Client: The target is a surface-adhesin protein E-like domain-containing protein from Pseudomonadota.

Target sequence: MRKILLLALLVSLLTPAQAEWIRMDGGAKQGGAHYFDPESMQKDGHFRRIWVLSSYDQKQSGGYQSVKSLYELDCKEGKARSYTMLLYSDPKAETSVIGAQHDPSTDWFSYPTNSPLSHIAKTVCEK

Starting nanobody, numbered sequentially like the target: QVQLQESGGGLVQPGGSLRLSCAASGSISGSLKVGWYRQDPGKGRELVALIILDFEINYAGSVKGRFTISRDNAKNTVYLEMSSLKPEDTAVYYCNARFAGSDGKIESFWGQGTQVTVSS

Computed backbone of the complex, before any changes:
């Protein structure tokens, strides 16, 4: 128990060596930790698609403890959307998917300056 | 299942303010998405403001800087603070919440709507 908790904490501090996850500033203020994987980035014209991992210390309603969200960013218009979410019962998205949403008609929206999405855009839109 | 009920709509002068509330019959903590949409007669519903997990808050461009979404999980309530209201903000406002269902599907719940009218 303590060794597992310590290892999980050390993995958070020493890495995201697995999956190249980068912790985002200004993410969860109330329990979640949020990451993106710049190595998963896909470019399509002025669009970028990138995975975001949201991880929780405790199970949430519906039994998930992590969510992988596929964000699409419009680098030209400064907008984003998330039309795919994959739900996992573990905090690292390493088990089987227990739920999913996929809706490519999802609305685009603007995100605030100094938001987590603005930080992702700064990383992925220059490439 | 979750039932949503909006309140706080009404008639307001241009430049005025309103606060909408969306009371949920159950916990809204752990929602995947929760937010506000609005609909003019003869048009589809458009996104106004959205909270995604505890990760991001997003606004339609037309309301950015004037509207603020928030939630109080202890009260199972979502709020929309609207300021600098314009006649173009006249619509029925709907609360929506999306959750992970026990069968692995995303469940979407809508309120009945509350009318906001900004008279010029």
């Amino acid at each position: 128990m303590r060794k597992i908790l310590l290892l999980a904490l050390l993995v958070s501090l020493l890495t995201p060596a697995q999956a190249e996850w980068i912790r985002m500033d200004g993410g969860a203020k109330q329990g979640g930790a949020h990451y993106f994987d710049p190595e998963s980035m896909q470019k399509d014209g002025h669009f970028r698609r990138i995975w975001v991992l949201s991880s929780y210390d405790q199970k949430q309603s519906g039994g998930y403890q992590s969510v992988k969200s596929l964000y699409e960013l419009d680098c030209k218009e400064g907008k984003a959307r998330s039309y795919t979410m994959l739900l996992y019962s573990d905090p690292k998205a390493e088990t089987s998917v227990i739920g999913a949403q996929h809706d490519p008609s999802t609305d685009w929206f603007s995100y605030p300056t100094n938001s987590p999405l603005s930080h992702i855009a700064k990383t992925v839109c220059e490439k | 299942q979750v039932q949503l009920q909006e309140s706080g709509g009404g008639l307001v002068q241009p430049g005025g303010s309103l606060r909408l509330s969306c009371a949920a019959s159950g916990s809204i903590s752990g929602s995947l998405k929760v937010g506000w949409y609005r609909q003019d007669p003869g048009k589809g519903r458009e996104l106004v403001a959205l909270i995604i997990l505890d990760f991001e808050i997003n606004y339609a461009g037309s309301v950015k800087g004037r509207f603020t979404i928030s939630r109080d999980n202890a009260k199972n309530t979502v709020y929309l603070e609207m300021s600098s209201l314009k006649p173009e903000d006249t619509a029925v406002y709907y609360c929506n919440a999306r959750f992970a269902g026990s069968d692995g599907k995303i469940e979407s719940f809508w309120g009945q709507g509350t009318q906001v009218t900004v008279s010029s």

Consultant: All structures and binding outcomes here are computed by a model rather than measured.

Client: Does the variant with R98->L and S102->D, both in CDR3, outperform the starting nanobody?

Consultant: Yes, it is predicted to outperform it. R98 only grazes target Q101, whereas leucine packs against it, and D102 comes just within reach of target G62. Binder I52 and I106 also gain packing against target Y71 and L87, respectively. Closer nonpolar contact may explain the gain, though neither substitution can be credited alone. Both carry forward.

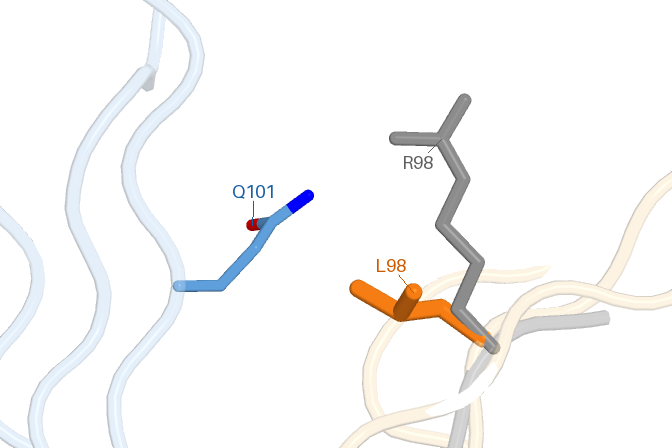
R98->L beside target Q101, with the old side chain gray, the new one orange and the target blue. The close-ups each come from a single predicted structure, whose polar contacts are dashed; the description keeps to bonds found in a majority of the models.

Client: Does G30->S in CDR1 retain, exceed or fall short of the binding of the best design so far?

Consultant: It retains the predicted binding. Serine, like glycine, only brushes target S61 and Y64, and its hydroxyl finds no steady partner. G30 stays.

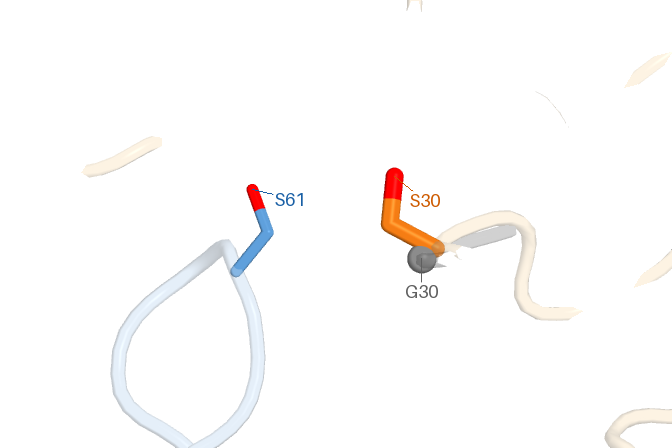
G30->S near target S61.

Client: What do F55->A and N58->Q in CDR2 do to the interaction?

Consultant: They loosen it in the model. F55 fills a largely hydrophobic pocket of target M24, H34, V52, Y71, P116 and L117, and alanine keeps only H34. Q58 lies against target F109 just as asparagine does. The emptied pocket is the likelier cause, although the two changes come together. Neither is kept.

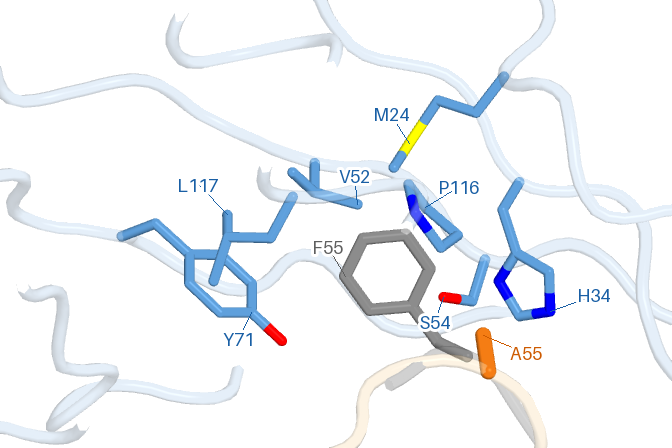
F55->A among target M24, H34, V52, Y71, P116 and L117.

Client: How is binding affected by F55->V alone?

Consultant: Negatively, by prediction. Valine also reaches only target H34, and binder E56 and K64 lose hydrogen bonds to the target backbone. Being hydrophobic is apparently not enough here: the side chain must also be long enough to reach the pocket walls. F55 stays.

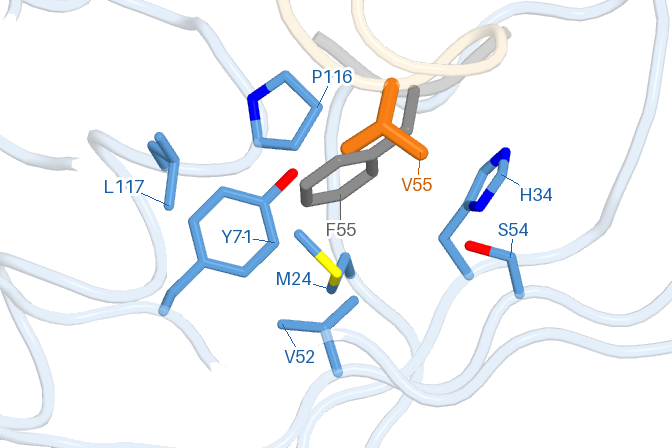
F55->V with target M24, H34, V52, Y71, P116 and L117.

Client: Is L32->T in CDR1 beneficial, detrimental or neutral?

Consultant: Strongly detrimental, the model predicts. Leucine spans target Y64, M85 and L87, while the shorter, more polar threonine holds only M85. Farther off, binder L47 loses its packing on target F109. This hydrophobic patch seems to need leucine's reach, and uncovering it may unsettle the wider interface. L32 stays.

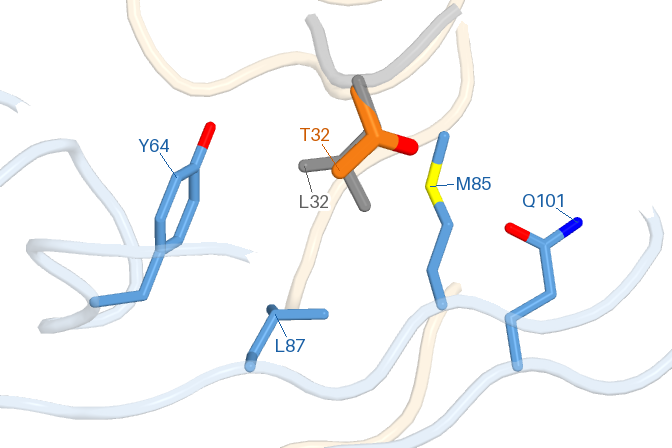
L32->T with target Y64, M85, L87 and Q101.

Client: How would D54->Y in CDR2, with L98->F in CDR3, change engagement with the target?

Consultant: Predicted engagement weakens sharply. D54 hydrogen-bonds to target H34, Y56 and the backbone of G32. Tyrosine trades those bonds for broader packing and a bond to the backbone of target A33. F98 meets target Q101 much as leucine does. Losing a well-matched polar network plausibly outweighs the extra packing, but F98 may share the blame. Both are dropped.

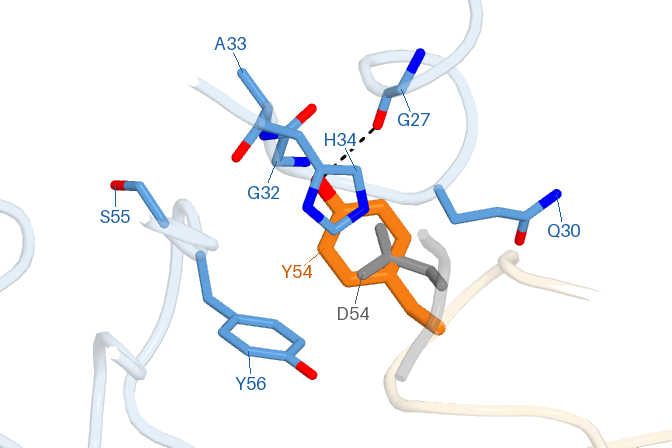
D54->Y with target G27, Q30, G32, A33, H34 and Y56.

Client: Does the E56->A variant, changed in CDR2, outperform the best design so far?

Consultant: Yes, its predicted binding is better. Alanine gives up glutamate's hydrogen bond to the backbone of target L117 but still packs against that residue, and binder L50 gains contact with target F109. Stripping water from a charged group on this hydrophobic surface may cost more than the bond repays. A56 carries forward.

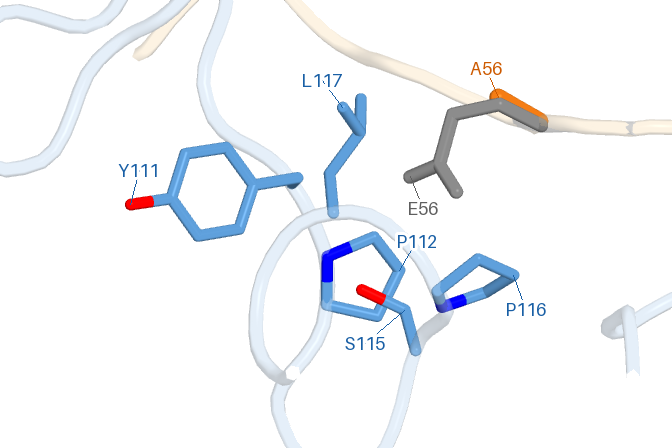
E56->A near target Y111, P112, S115, P116 and L117.

Client: Does L98->Y retain, exceed or fall short of that design's binding?

Consultant: It falls short in the prediction. Tyrosine packs on target Q101 as leucine does, but binder K33 switches its hydrogen bond from the backbone of target S82 to Q101, and binder L50 and I52 lose target F109. The bulkier ring may shift the surrounding fit, which would also be consistent with the F98 variant. L98 stays.

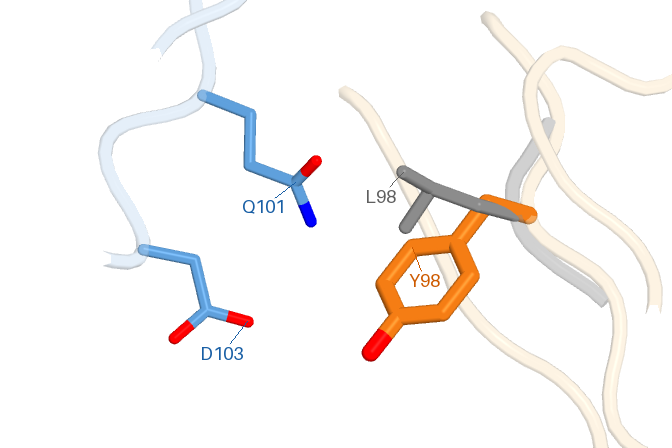
L98->Y beside target Q101 and D103.

Client: What do A56->R and I57->F, both in CDR2, do to the interaction?

Consultant: They loosen the modelled interaction greatly. Arginine keeps alanine's contact with target L117, adds Y71 and F109, and hydrogen-bonds to Y71. F57 loses isoleucine's faint contact with target P112, and binder K33 lets go of target S82 and M85. A long, charged residue may suit position 56 poorly despite its new contacts, though the effect of F57 cannot be separated. Neither is kept.

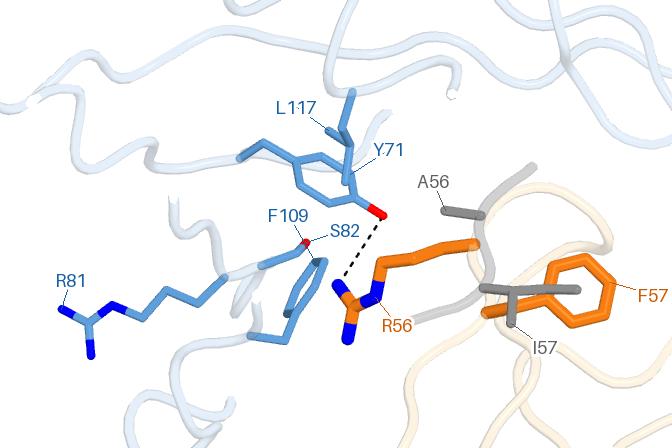
A56->R and I57->F with target Y71, R81, S82, F109 and L117.

Client: How is binding affected by G30->S together with N58->G?

Consultant: Positively, according to the model. S30 now packs on target S61, and its backbone hydrogen-bonds to target Y64. G58 gives up asparagine's packing on target F109, only skimming F109 and S110, while binder A56 gains target Y71. Removing the side chain may let CDR2 settle closer. G30->S alone is neutral in the earlier design, which hints at a role for G58 without isolating it. Both carry forward.

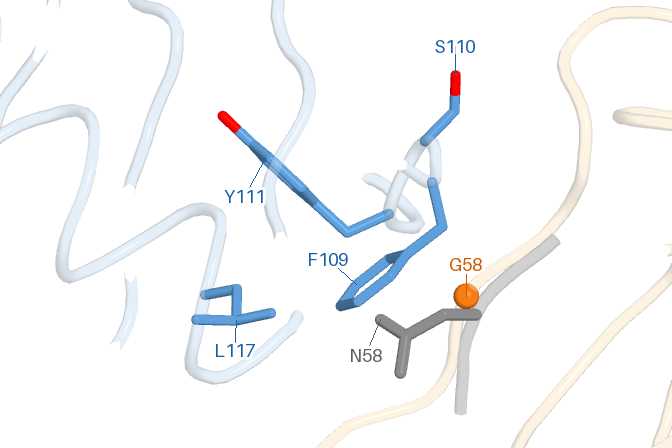
N58->G near target F109, S110, Y111 and L117.

Client: Which label fits F55->L: beneficial, detrimental or neutral?

Consultant: Neutral, in terms of predicted binding. Leucine loses target V52 and L117 but keeps M24, H34, Y71 and P116, much more of the pocket than alanine or valine reaches. This suggests that sufficient hydrophobic length matters more than an aromatic ring. With nothing gained, F55 stays.

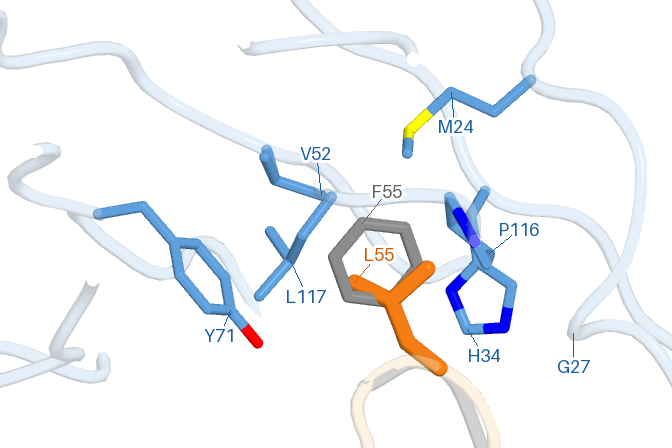
F55->L among target M24, H34, V52, Y71, P116 and L117.

Client: How would S30->D in CDR1 and Y59->W in CDR2 change engagement?

Consultant: They leave predicted engagement about unchanged. D30 keeps target S61 but loses the backbone bond to Y64. W59 preserves tyrosine's backbone-to-backbone hydrogen bond with target S110 and adds packing on S110, Y111 and P112, while binder K33 loses target S82 and M85. The gains and losses may cancel, and neither substitution is adopted.

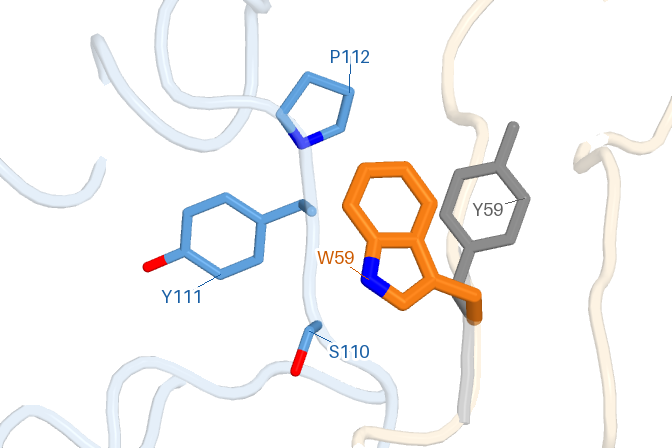
Y59->W with target S110, Y111 and P112.

Client: Does the variant with Y59->F, plus G101->L in CDR3, outperform the best design so far?

Consultant: No, they are predicted to perform alike. F59 keeps the backbone bond with target S110, which does not involve tyrosine's hydroxyl. L101, like glycine, merely grazes target G62, so its added bulk finds little to cover. Neither carries forward.

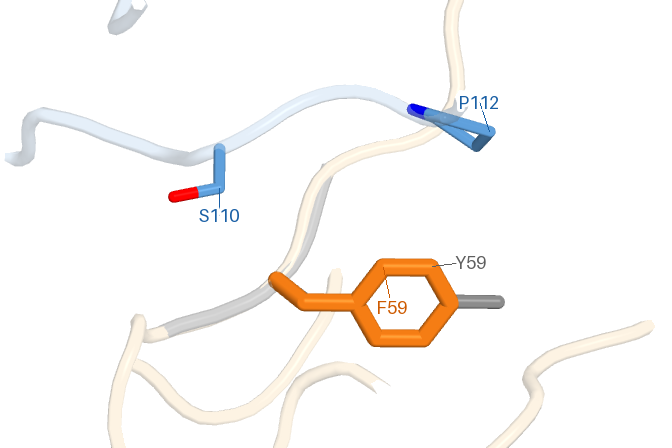
Y59->F near target S110 and P112.

Client: Does I57->Y retain, exceed or fall short of the binding of the best design so far?

Consultant: It retains the computed binding. Isoleucine skims target F109 through P112, whereas tyrosine packs on P112 and S115, and binder F55 loses target L117. Since a ring is tolerated here, arginine looks the likelier problem in the earlier A56->R and I57->F pair, though the surrounding design differs. I57 stays.

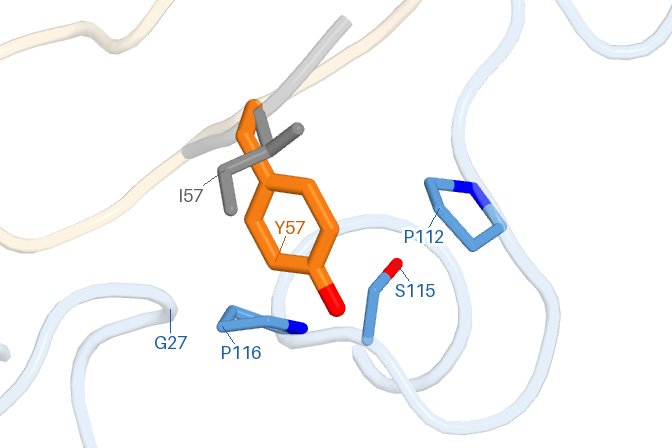
I57->Y with target G27, P112, S115 and P116.

Client: What does D102->Y in CDR3 do to the interaction?

Consultant: Nothing notable; the predicted interaction holds. Aspartate hardly reaches target G62, while tyrosine lies against G62 and G63. These glycines probably offer little hydrophobic surface to bury, and the negative charge appears dispensable. D102 stays.

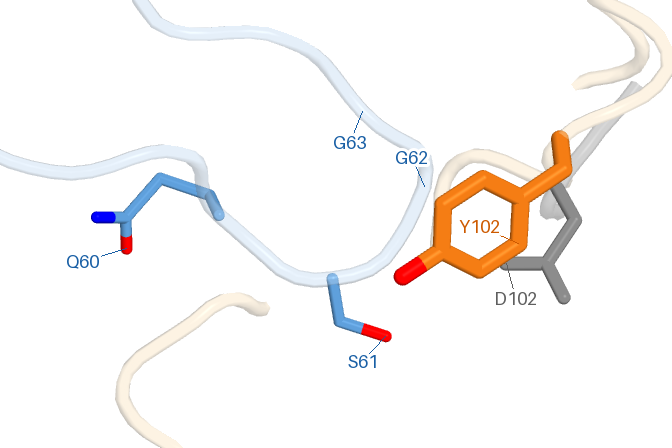
D102->Y beside target Q60, S61, G62 and G63.

Client: How is binding affected by I52->L and Y59->E in CDR2?

Consultant: Hardly at all, in the model. L52 keeps isoleucine's packing on target Y71 and F109 and adds S82. E59 still makes the backbone bond with target S110, as every residue tried there does. Binder S30 gains hydrogen bonds to target Q60 and S61, while binder K33 loses target S82 and M85, perhaps offsetting them. Neither substitution is kept.

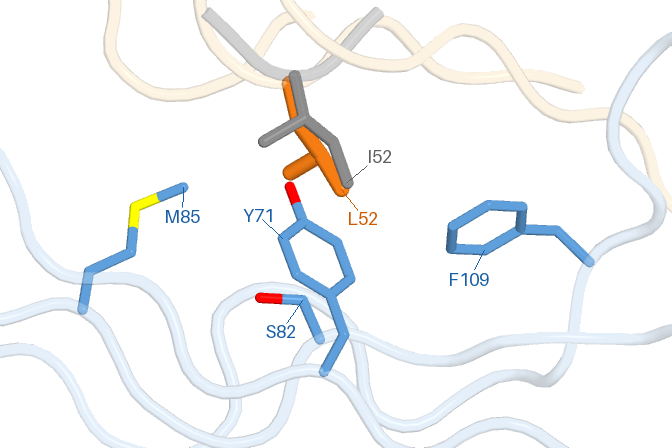
I52->L with target Y71, S82, M85 and F109.

Client: Which design is best overall?

Consultant: The one carrying G30->S, E56->A, N58->G, R98->L and S102->D. It is predicted to bind far better than the starting nanobody, with a confidently modelled interface.

Its sequence is: QVQLQESGGGLVQPGGSLRLSCAASGSISSSLKVGWYRQDPGKGRELVALIILDFAIGYAGSVKGRFTISRDNAKNTVYLEMSSLKPEDTAVYYCNALFAGDDGKIESFWGQGTQVTVSS

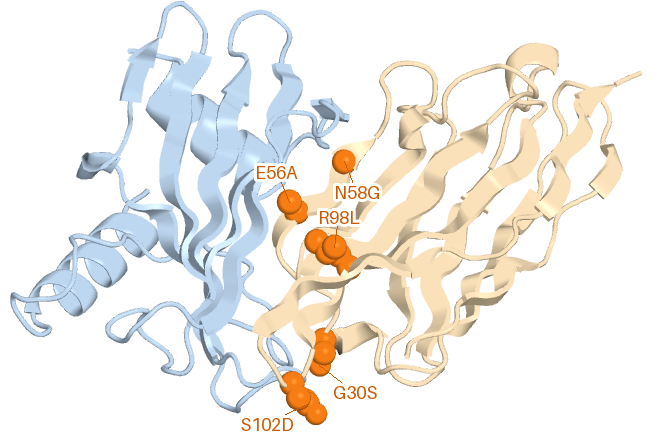
The whole final complex, with the target pale blue, the binder pale orange and the side chains that differ from the start as orange spheres.

Client: What does this target want from a binder?

Consultant: The predictions favor two hydrophobic anchors: leucine at binder position 32, covering target Y64, M85 and L87, and phenylalanine or leucine at 55, in the pocket around target M24, H34, Y71 and P116. They also favor keeping binder D54, with its hydrogen bonds to target G32, H34 and Y56, although the evidence comes from a paired change. Binder L50, I52, L53 and I106 add nonpolar packing around these anchors.

Small residues appear to suit the binder near target Y71, F109 and L117: alanine at 56 and, less certainly, glycine at 58. At binder position 98, facing target Q101, leucine is preferred to tyrosine. Position 59 binds target S110 through its backbone and accepts varied side chains, while extra bulk at 57, 101 or 102 brings no predicted gain.

The predictions argue against shrinking the anchors to threonine at 32 or to alanine or valine at 55, and probably against long, charged residues at 56 or aromatic rings at 54 and 98. Extra contacts alone do not reliably improve predicted binding to this target.